Target, the ATP-binding protein of a zinc/manganese transport system from Pseudobacteriovorax antillogorgiicola: MISSQEHTKLILELDSFQAHIAHHPLFQPVNLQLYEGEVAIVQGPNGSGKTTLMRAIAGLQQNYSGTLKKYVSSDEFVYQAQSHNISSHLPYTIGDVVTMGTGIEFEKMIELGLVDVALAKRKWNFASGGERQRALISRSMLSHPRLLLLDEPFNHLDVNHAGLVLKRLGDYFETPGLPSMVIIAHGEERQMLVDAFNPKLVDLKPVERSS

Starting design, a 68-residue minibinder: SKKEVKEFFDETLKAMRGLMATQDEFDVLGVLQKKLEDPKVLKKFEKMSPEERQEALKKLLKEIKNAQ

Structure prediction before any mutation:
């Protein structure tokens, strides 16, 4: 508790922010000031633009109005998209998926304890949904980012696997460095995050004419 | 076949786009996409078995990342 009060640096700022599709805002303007060690939950009805907001923060969507400022460099944040956006027919191992594009070698992944050797050698196509999701969460932590952007990391998980993901997140937030997170979650898993992290809430209210 | 290789490239690029979320990773993906559009690369991959294609693409990714 006391150490987090000494590190109140701003990590992410949204000021009157609206993501757009074509020429239409998806939601009413939102504001957020996220500081080191803080968690924010993005919530709103399906189709309200939650994923589009996350993509904008990640630098993958430039069609927006208002202010979006990240106070971390590009190598200090990680965006983990929804797992269902990743093909179940990917012809690689779990270890390949965890390290692909990161520049971090298989041996380093194992040394960090993120996945064990047996899981790392399993083919992605034969892994359970829970194993895949734990691998993706481990990937997001591989570089020890100051800002995690997680899009529905509990989606399609049973209660046991959701608990393991939550525990992994909790363990990560106990590490030094005061990492911050923006996360999309629903239902019981959203409540678990509220209980665990006492997060800020970003509530997306659709614009009636948005598609 | 040429069709099989194109499908392999398309599936890999789609999967990587879902995994890539940092500027460095997007730079790597952009370079990869350009290289996979080269007909000479396509022709080289056609001569490989499916397993060889997987290994060659992983090696190409490492080369691109190391060149960053």
């Amino acid at each position: 508790m006391i150490s987090s009060q000494e590190h109140t640096k701003l990590i992410l700022e949204l000021d009157s922010f609206q993501a757009h599709i074509a020429h239409h805002p998806l939601f009413q303007p939102v504001n957020l000031q996220l500081y080191e060690g803080e968690v924010a939950i993005v919530q709103g009805p399906n189709g309200s633009g939650k994923t589009t907001l996350m993509r904008a923060i990640a630098g993958l969507q430039q069609n927006y109005s208002g202010t979006l400022k990240k106070y971390v460099s590009s190598d200090e944040f990680v965006y983990q998209a929804q797992s269902h956006n990743i093909s179940s027919h990917l012809p690689y191992t779990i270890g390949d998926v965890v390290t692909m594009g990161t520049g971090i070698e298989f041996e380093k992944m194992i040394e960090l304890g993120l996945v064990d050797v047996a899981l790392a050698k399993r083919k992605w196509n034969f892994a359970s949904g829970g194993e895949r999701q734990r691998a993706l969460i481990s990937r997001s932590m591989l570089s020890h980012p100051r800002l995690l952007l997680l899009d529905e990391p509990f989606n399609h998980l049973d209660v046991n696997h959701a608990g393991l993901v939550l525990k992994r997140l909790g363990d990560y937030f106990e590490t030094p460095g005061l990492p911050s997170m923006v996360i999309i979650a629903h239902g019981e898993e959203r409540q678990m995050l509220v209980d665990a992290f006492n997060p800020k809430l970003v509530d997306l209210k659709p614009v009636e004419r948005s598609s | 076949s040429k069709k099989e290789v194109k499908e392999f490239f398309d599936e890999t690029l789609k999967a990587m786009r879902g995994l890539m979320a940092t500027q460095d990773e997007f730079d790597v993906l952009g370079v990869l996409q350009k290289k996979l559009e080269d007909p000479k690369v396509l022709k080289k991959f056609e001569k490989m078995s499916p397993e060889e294609r997987q290994e060659a693409l992983k090696k190409l990714l490492k080369e691109i990342k190391n060149a960053q």

The site centred on a target loop containing I86, S87, L90, P91 and Y92, followed by a helical stretch with D96 and V97 and another loop running from M100 to E105. R139 reached in from a separate helix, while V78 and Y79, on a strand, and S74 lay toward the edge. It was a mixed surface, with hydrophobic side chains interspersed with charged and polar ones.

The starting binder met it mainly with its first and fourth helices. F8, E11, A15, M16 and L19 lined the first, and Q54, K58, L61, K62 and K65 lined the fourth. From the second helix, E25 formed a salt bridge with the target's R139. All structures and binding effects described here were computed by a model, and experiments might show something different.

Trial 1 made the edit L19->K, and the variant was expected to be a weaker binder than the starting design. The leucine, in the binder's first helix, had rested against the target's I86, V97 and R139. With lysine there, the model could not place the binder reliably, so no new contacts could be read. A positive charge was probably a poor match for two aliphatic side chains and an arginine.

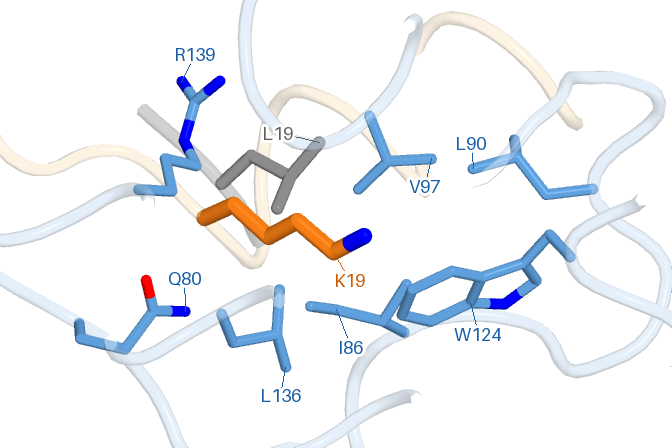
L19->K, with the variant laid onto the earlier design's pose, showing the old side chain in gray, the new one in orange and target residues including I86, V97 and R139 in blue. Dashes in these pictures mark polar contacts in a single prediction; the text follows the consensus of the predictions, so the two can differ.

In trial 2, L19->F made the design far more likely to bind, by the model. Phenylalanine kept the leucine's contacts with the target's I86, V97 and R139, and a backbone hydrogen bond now linked this position to R139. Elsewhere, the binder's K58 came to lie against the target's M100. The larger, flat ring plausibly filled the hydrophobic patch more completely, and aromatic rings are also good neighbours for arginine. This variant became the working design.

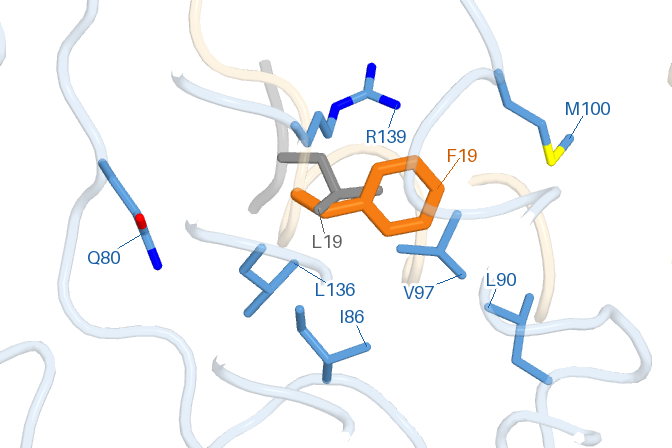
L19->F among the target's I86, L90, V97, M100, L136 and R139.

Trial 3 introduced M20->L and gave a design expected to bind more weakly than the working one. The methionine, in the loop after the binder's first helix, had only grazed the target's M100, G101 and R139. Leucine made similarly faint contact with Y79 and R139, and the binder's L61 lost its contact with the target's G101. The long, flexible methionine may have helped seat the neighbouring parts of the interface in a way that a shorter, branched side chain could not.

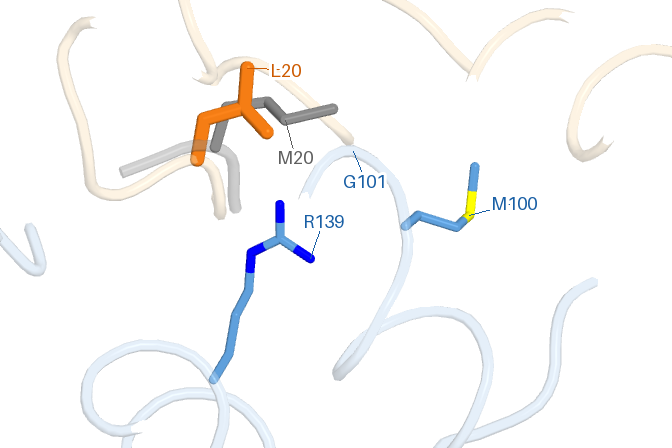
M20->L beside the target's M100, G101 and R139.

With F8->Y, in trial 4, the model judged binding less likely. Both rings, on the binder's first helix, only brushed the target's P91 and Y92, and the added hydroxyl found no partner on the target. The variant actually gained contacts elsewhere: F19 reached the target's L90 and M100, and Q54 hydrogen-bonded to the backbone of P91. The contacts therefore did not account for the decline, and phenylalanine stayed.

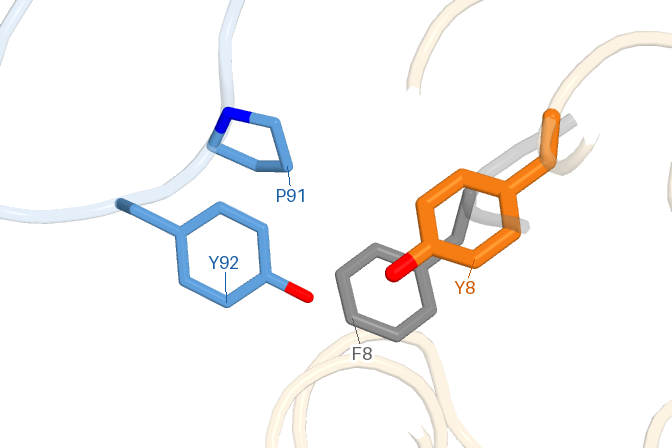
F8->Y next to the target's P91 and Y92.

Q54->I followed in trial 5 and was expected to weaken binding. The glutamine, in the binder's fourth helix, had lain against the target's P91 and Y92 and made a backbone hydrogen bond with Y92. Isoleucine still touched both residues, but the hydrogen bond disappeared, as did the contact between the binder's K58 and Y92. The binder's T12 picked up a contact and a hydrogen bond with Y92, apparently without making up the difference. The position seemed to benefit from a side chain that could hydrogen-bond as well as pack.

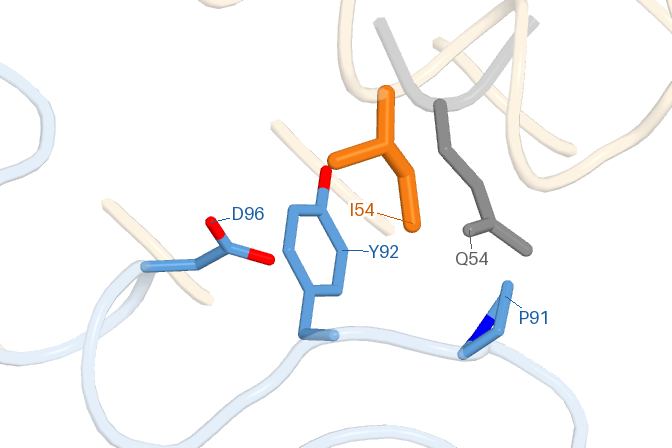
Q54->I near the target's P91, Y92 and D96.

Trial 6, M20->D, left the design much less likely to bind, by the model. The methionine's light contacts with the target's M100, G101 and R139 gave way to a complex with no dependable arrangement. One might have imagined aspartate pairing with R139, but nothing supported that. Taken with the leucine variant, this suggested that methionine's length and nonpolar character both mattered, perhaps partly to the binder's own shape.

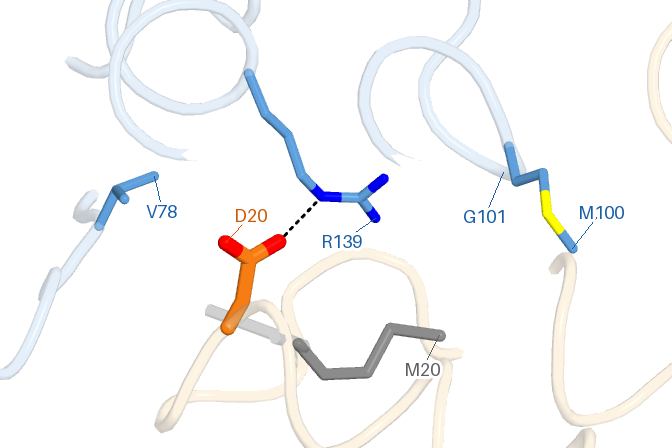
M20->D with the target's V78, M100, G101 and R139.

Trial 7 combined F19->Q/K65->S, and the result was expected to be a much weaker binder. F19 had occupied the patch formed by the target's I86, V97 and R139, while K65, in the binder's fourth helix, had lain along T102 and G103. The model found no convincing placement for the variant. Putting a polar amide on the hydrophobic patch was a likely cause, in keeping with the lysine result there, but the shortening of K65 could also have contributed.

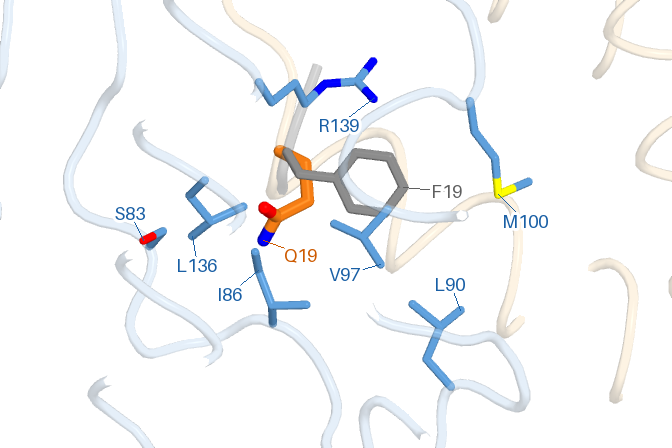
F19->Q, with the variant laid onto the earlier design's pose, near the target's I86, L90, V97 and R139.

After A21->S in trial 8, the design was about as likely to bind as before, by the model. The alanine, in the loop between the binder's first two helices, had shared a backbone-to-backbone hydrogen bond with the target's Y79. Serine only skimmed V78 and Y79, and that bond was no longer seen. Either small residue seemed acceptable at this edge of the site, and the working design kept its alanine.

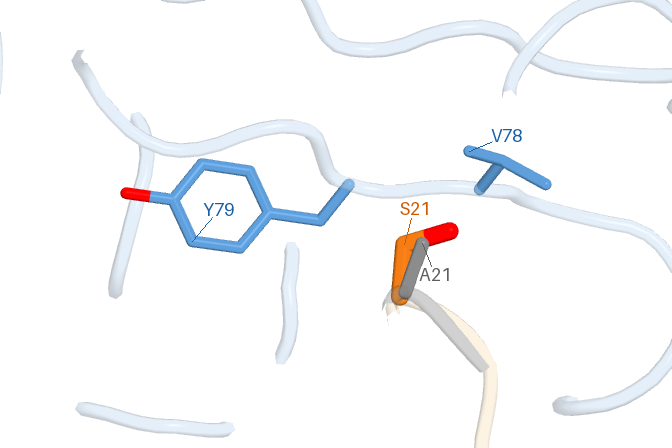
A21->S alongside the target's V78 and Y79.

Trial 9 tested M16->L, which lowered the modelled likelihood of binding. Methionine and leucine each rested on the target's M100 from the binder's first helix, so the direct partner was unchanged. What went missing was the contact between the binder's K65 and the target's G103. The branched leucine may have fitted less comfortably against M100 and shifted the binder a little, though the contacts offered only thin evidence for that.

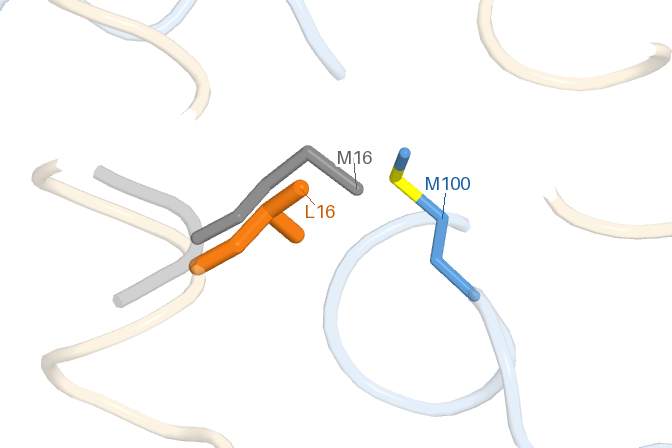
M16->L against the target's M100.

F8->G, the edit in trial 10, produced what was expected to be a weaker binder. The phenylalanine's marginal contact with the target's P91 and Y92 vanished with the side chain. The binder's M16 gained a contact with Y92 and its F19 one with L90, but the salt bridge from K62 to the target's E105 was lost. Glycine tends to destabilize helices, and the ring may also have supported the binder's fold. Since tyrosine had fared worse too, bulk alone did not seem to be what the position needed.

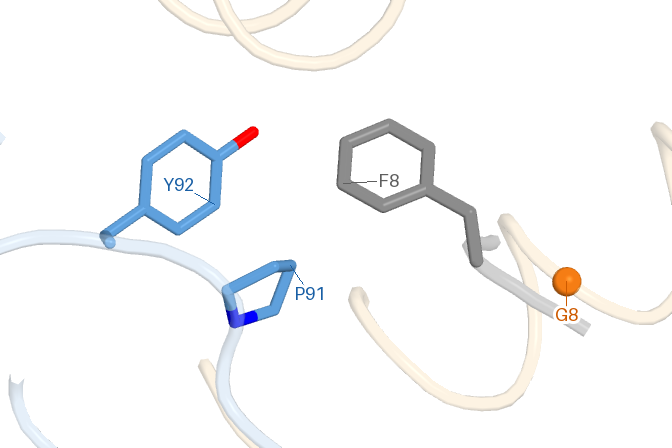
F8->G near the target's P91 and Y92.

The model rated binding far less likely after L61->Q in trial 11. From the binder's fourth helix, the leucine had sat against the target's M100 and G101, and with glutamine the complex could no longer be modelled with confidence. Glutamine is of broadly similar size, which pointed to polarity as the problem. An amide pressed against a methionine would give up its hydrogen bonds to water and get little in return.

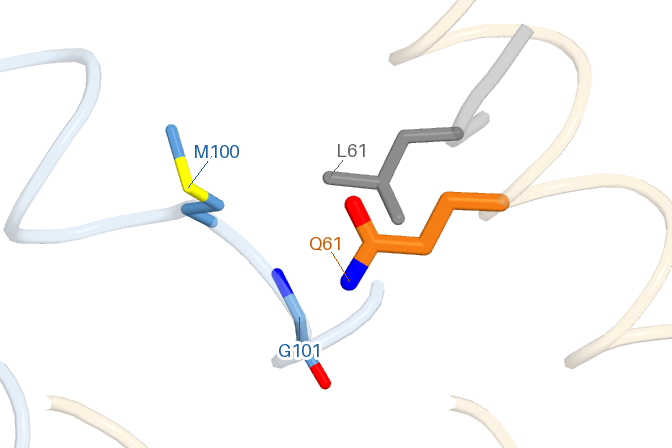
L61->Q facing the target's M100 and G101.

Trial 12 paired F8->M/G18->F and was expected to give a far weaker binder. Both positions lay in the binder's first helix and had only slight contact with the target, F8 with P91 and Y92, and G18 with S83 and I86. The variant had no trustworthy docking position. A glycine already within reach of the target may have left no room for a phenyl ring, but other replacements of F8 had been unfavourable on their own, so the effect could not be assigned to either edit.

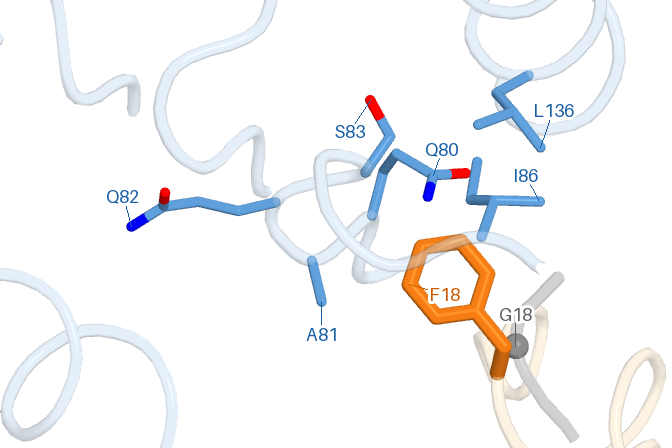
G18->F near the target's Q80, A81, Q82, S83, I86 and L136.

In trial 13, E11->D/T12->Y sharply reduced the likelihood of binding, by the model. In the working design, E11 was only loosely in touch with the target's S87, and T12 with L90 and Y92. After the edits, the binder's position was too uncertain to interpret. Tyrosine might have crowded the target loop, while aspartate has less reach than glutamate and is less at home in a helix. Either or both could have been responsible.

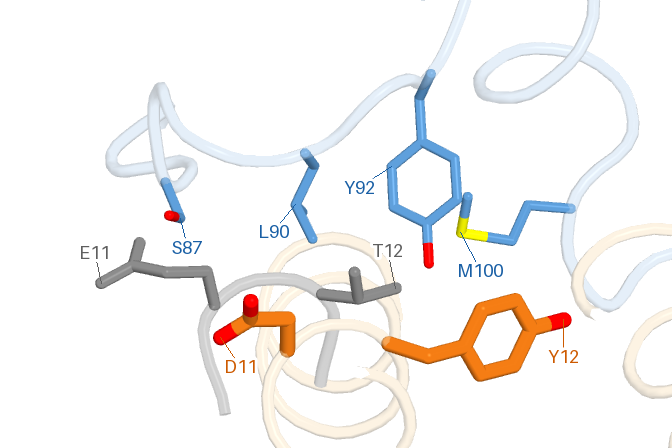
E11->D/T12->Y beside the target's S87, L90, Y92 and M100.

Trial 14 made the edit A15->V, and the variant was expected to bind much more weakly. The alanine had pointed from the binder's first helix onto the target's L90, and with valine the model settled on no reliable complex. More hydrophobic surface beside a leucine might sound attractive, but the helix appeared to pass very close to the target here. Valine branches right next to the backbone and was probably too wide for the gap.

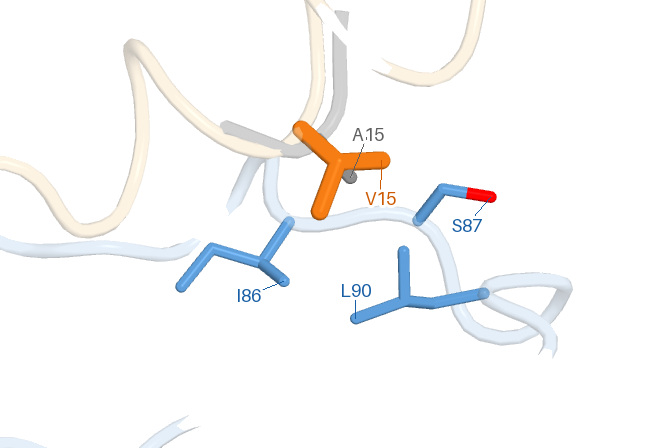
A15->V next to the target's I86, S87 and L90.

Q23->K, in trial 15, made the design more likely to bind, by the model. The glutamine, in the binder's second helix, had no persistent contact with the target, whereas lysine reached S74 and lay against it. No salt bridge appeared, so the gain may have come from the longer side chain extending the rim of the interface, where its charge could stay in water. The working design now carried both L19->F and Q23->K.

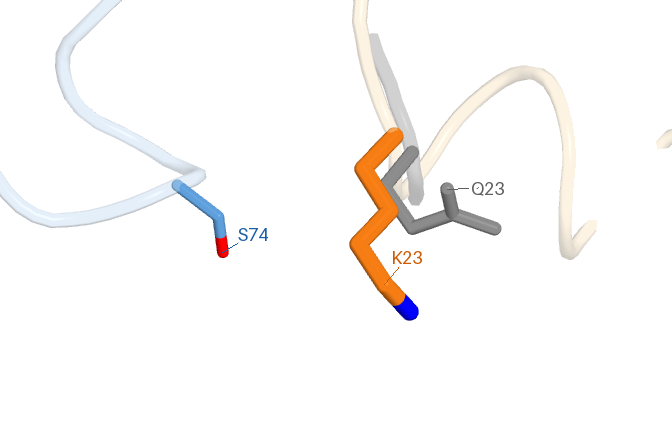
Q23->K with the target's S74.

Trial 16 brought T12->Q, and the design was expected to be a considerably weaker binder than the new working one. Threonine had only just reached the target's L90 and Y92. Glutamine looked better locally, lying against P91 and Y92 and hydrogen-bonding to Y92. However, the binder's F8 lost its contact with P91, and Q54 lost both its packing and its backbone hydrogen bond with Y92. The longer side chain seemed to win its contacts by displacing those of its neighbours, a reading consistent with the earlier variant that had tyrosine here.

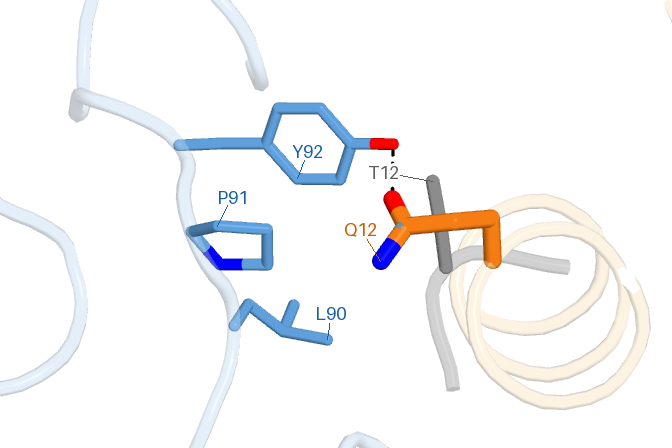
T12->Q among the target's L90, P91 and Y92.

For trial 17 the edits were A15->S/F26->K, and together they were expected to give a stronger binder. Serine kept the alanine's contact with the target's L90, added one with I86 and hydrogen-bonded to the backbone of S87. The binder's E11 also regained the hydrogen bond to S87 seen in the starting design and rested against that residue. Unlike valine, serine was apparently small enough for the gap while offering a useful hydroxyl.

F26, in the binder's second helix, had touched the target's L60 at the start, but by now neither it nor the lysine replacing it held a lasting contact. The visible changes thus centred on the serine, although removing a possibly exposed aromatic ring could have helped too, and neither edit was tried alone. Both were carried into the working design.

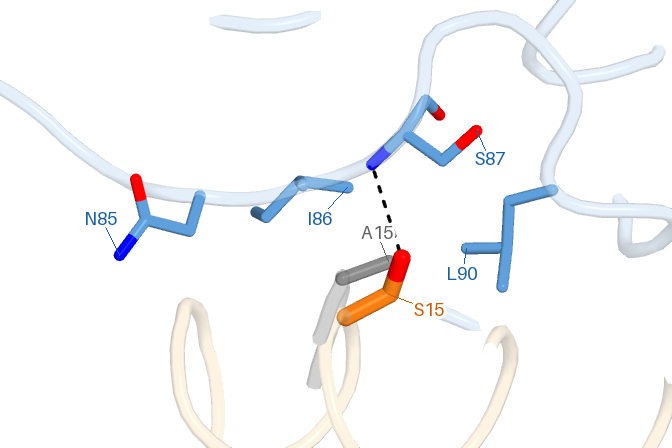
A15->S beside the target's N85, I86, S87 and L90.

With E11->P in trial 18, binding became far less likely, by the model. The glutamate had lain against the target's S87 and hydrogen-bonded to it, and the proline variant could not be positioned with any certainty. Proline cannot make that side-chain bond, and it also lacks the backbone NH that a helix needs. It probably disturbed the first helix, which carried much of the interface.

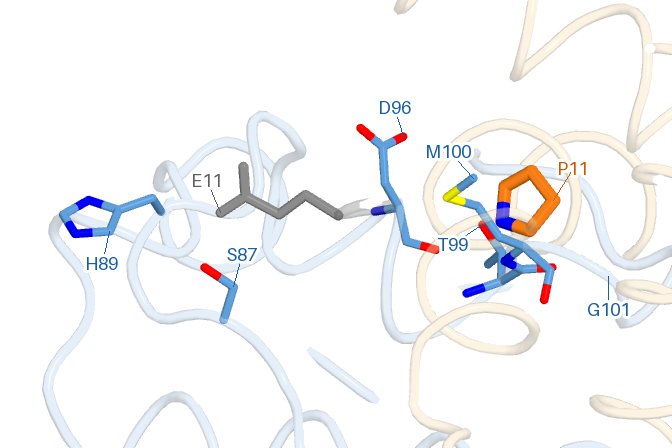
E11->P, with the variant laid onto the earlier design's pose, shown with the target's S87, H89, D96, T99, M100 and G101.

The best design overall came from trial 17 and differed from the start by A15->S/L19->F/Q23->K/F26->K. It was expected to be a much stronger binder than the starting design, and its interface was modelled with confidence.

Final design: SKKEVKEFFDETLKSMRGFMATKDEKDVLGVLQKKLEDPKVLKKFEKMSPEERQEALKKLLKEIKNAQ

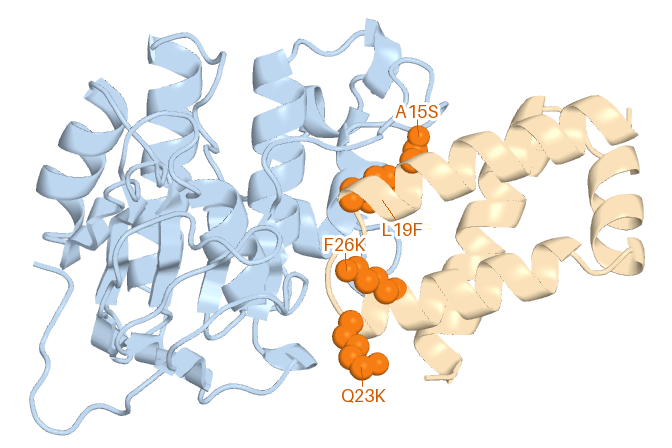
The whole final complex, with the target in pale blue, the binder in pale orange and the side chains that differ from the start as orange spheres.

For this target, the predictions favoured a hydrophobic centre on the binder: phenylalanine at 19 against the target's I86, V97 and R139, and leucine at 61 against M100 and G101. Methionine was preferred to leucine at 16 and 20, and phenylalanine to tyrosine or glycine at 8. Along the target loop from I86 to Y92, the model favoured small residues at binder positions 12 and 15, with hydrogen bonds from E11 and S15 to S87 and from Q54 to Y92, though S15 was only seen together with K26.

Around that centre, the best design kept salt bridges from the binder's E25, K58 and K62 to the target's R139, D96 and E105, none of them tested directly. Its K23 reached the target's S74, and its K65 lay along G101 to G103. The predictions argued against charged or polar side chains at binder positions 19, 20 and 61, extra bulk at 12 and possibly 18, valine at 15, and proline or glycine in place of the first helix's contact residues. They also gave no reward to a new contact when established ones nearby were lost with it.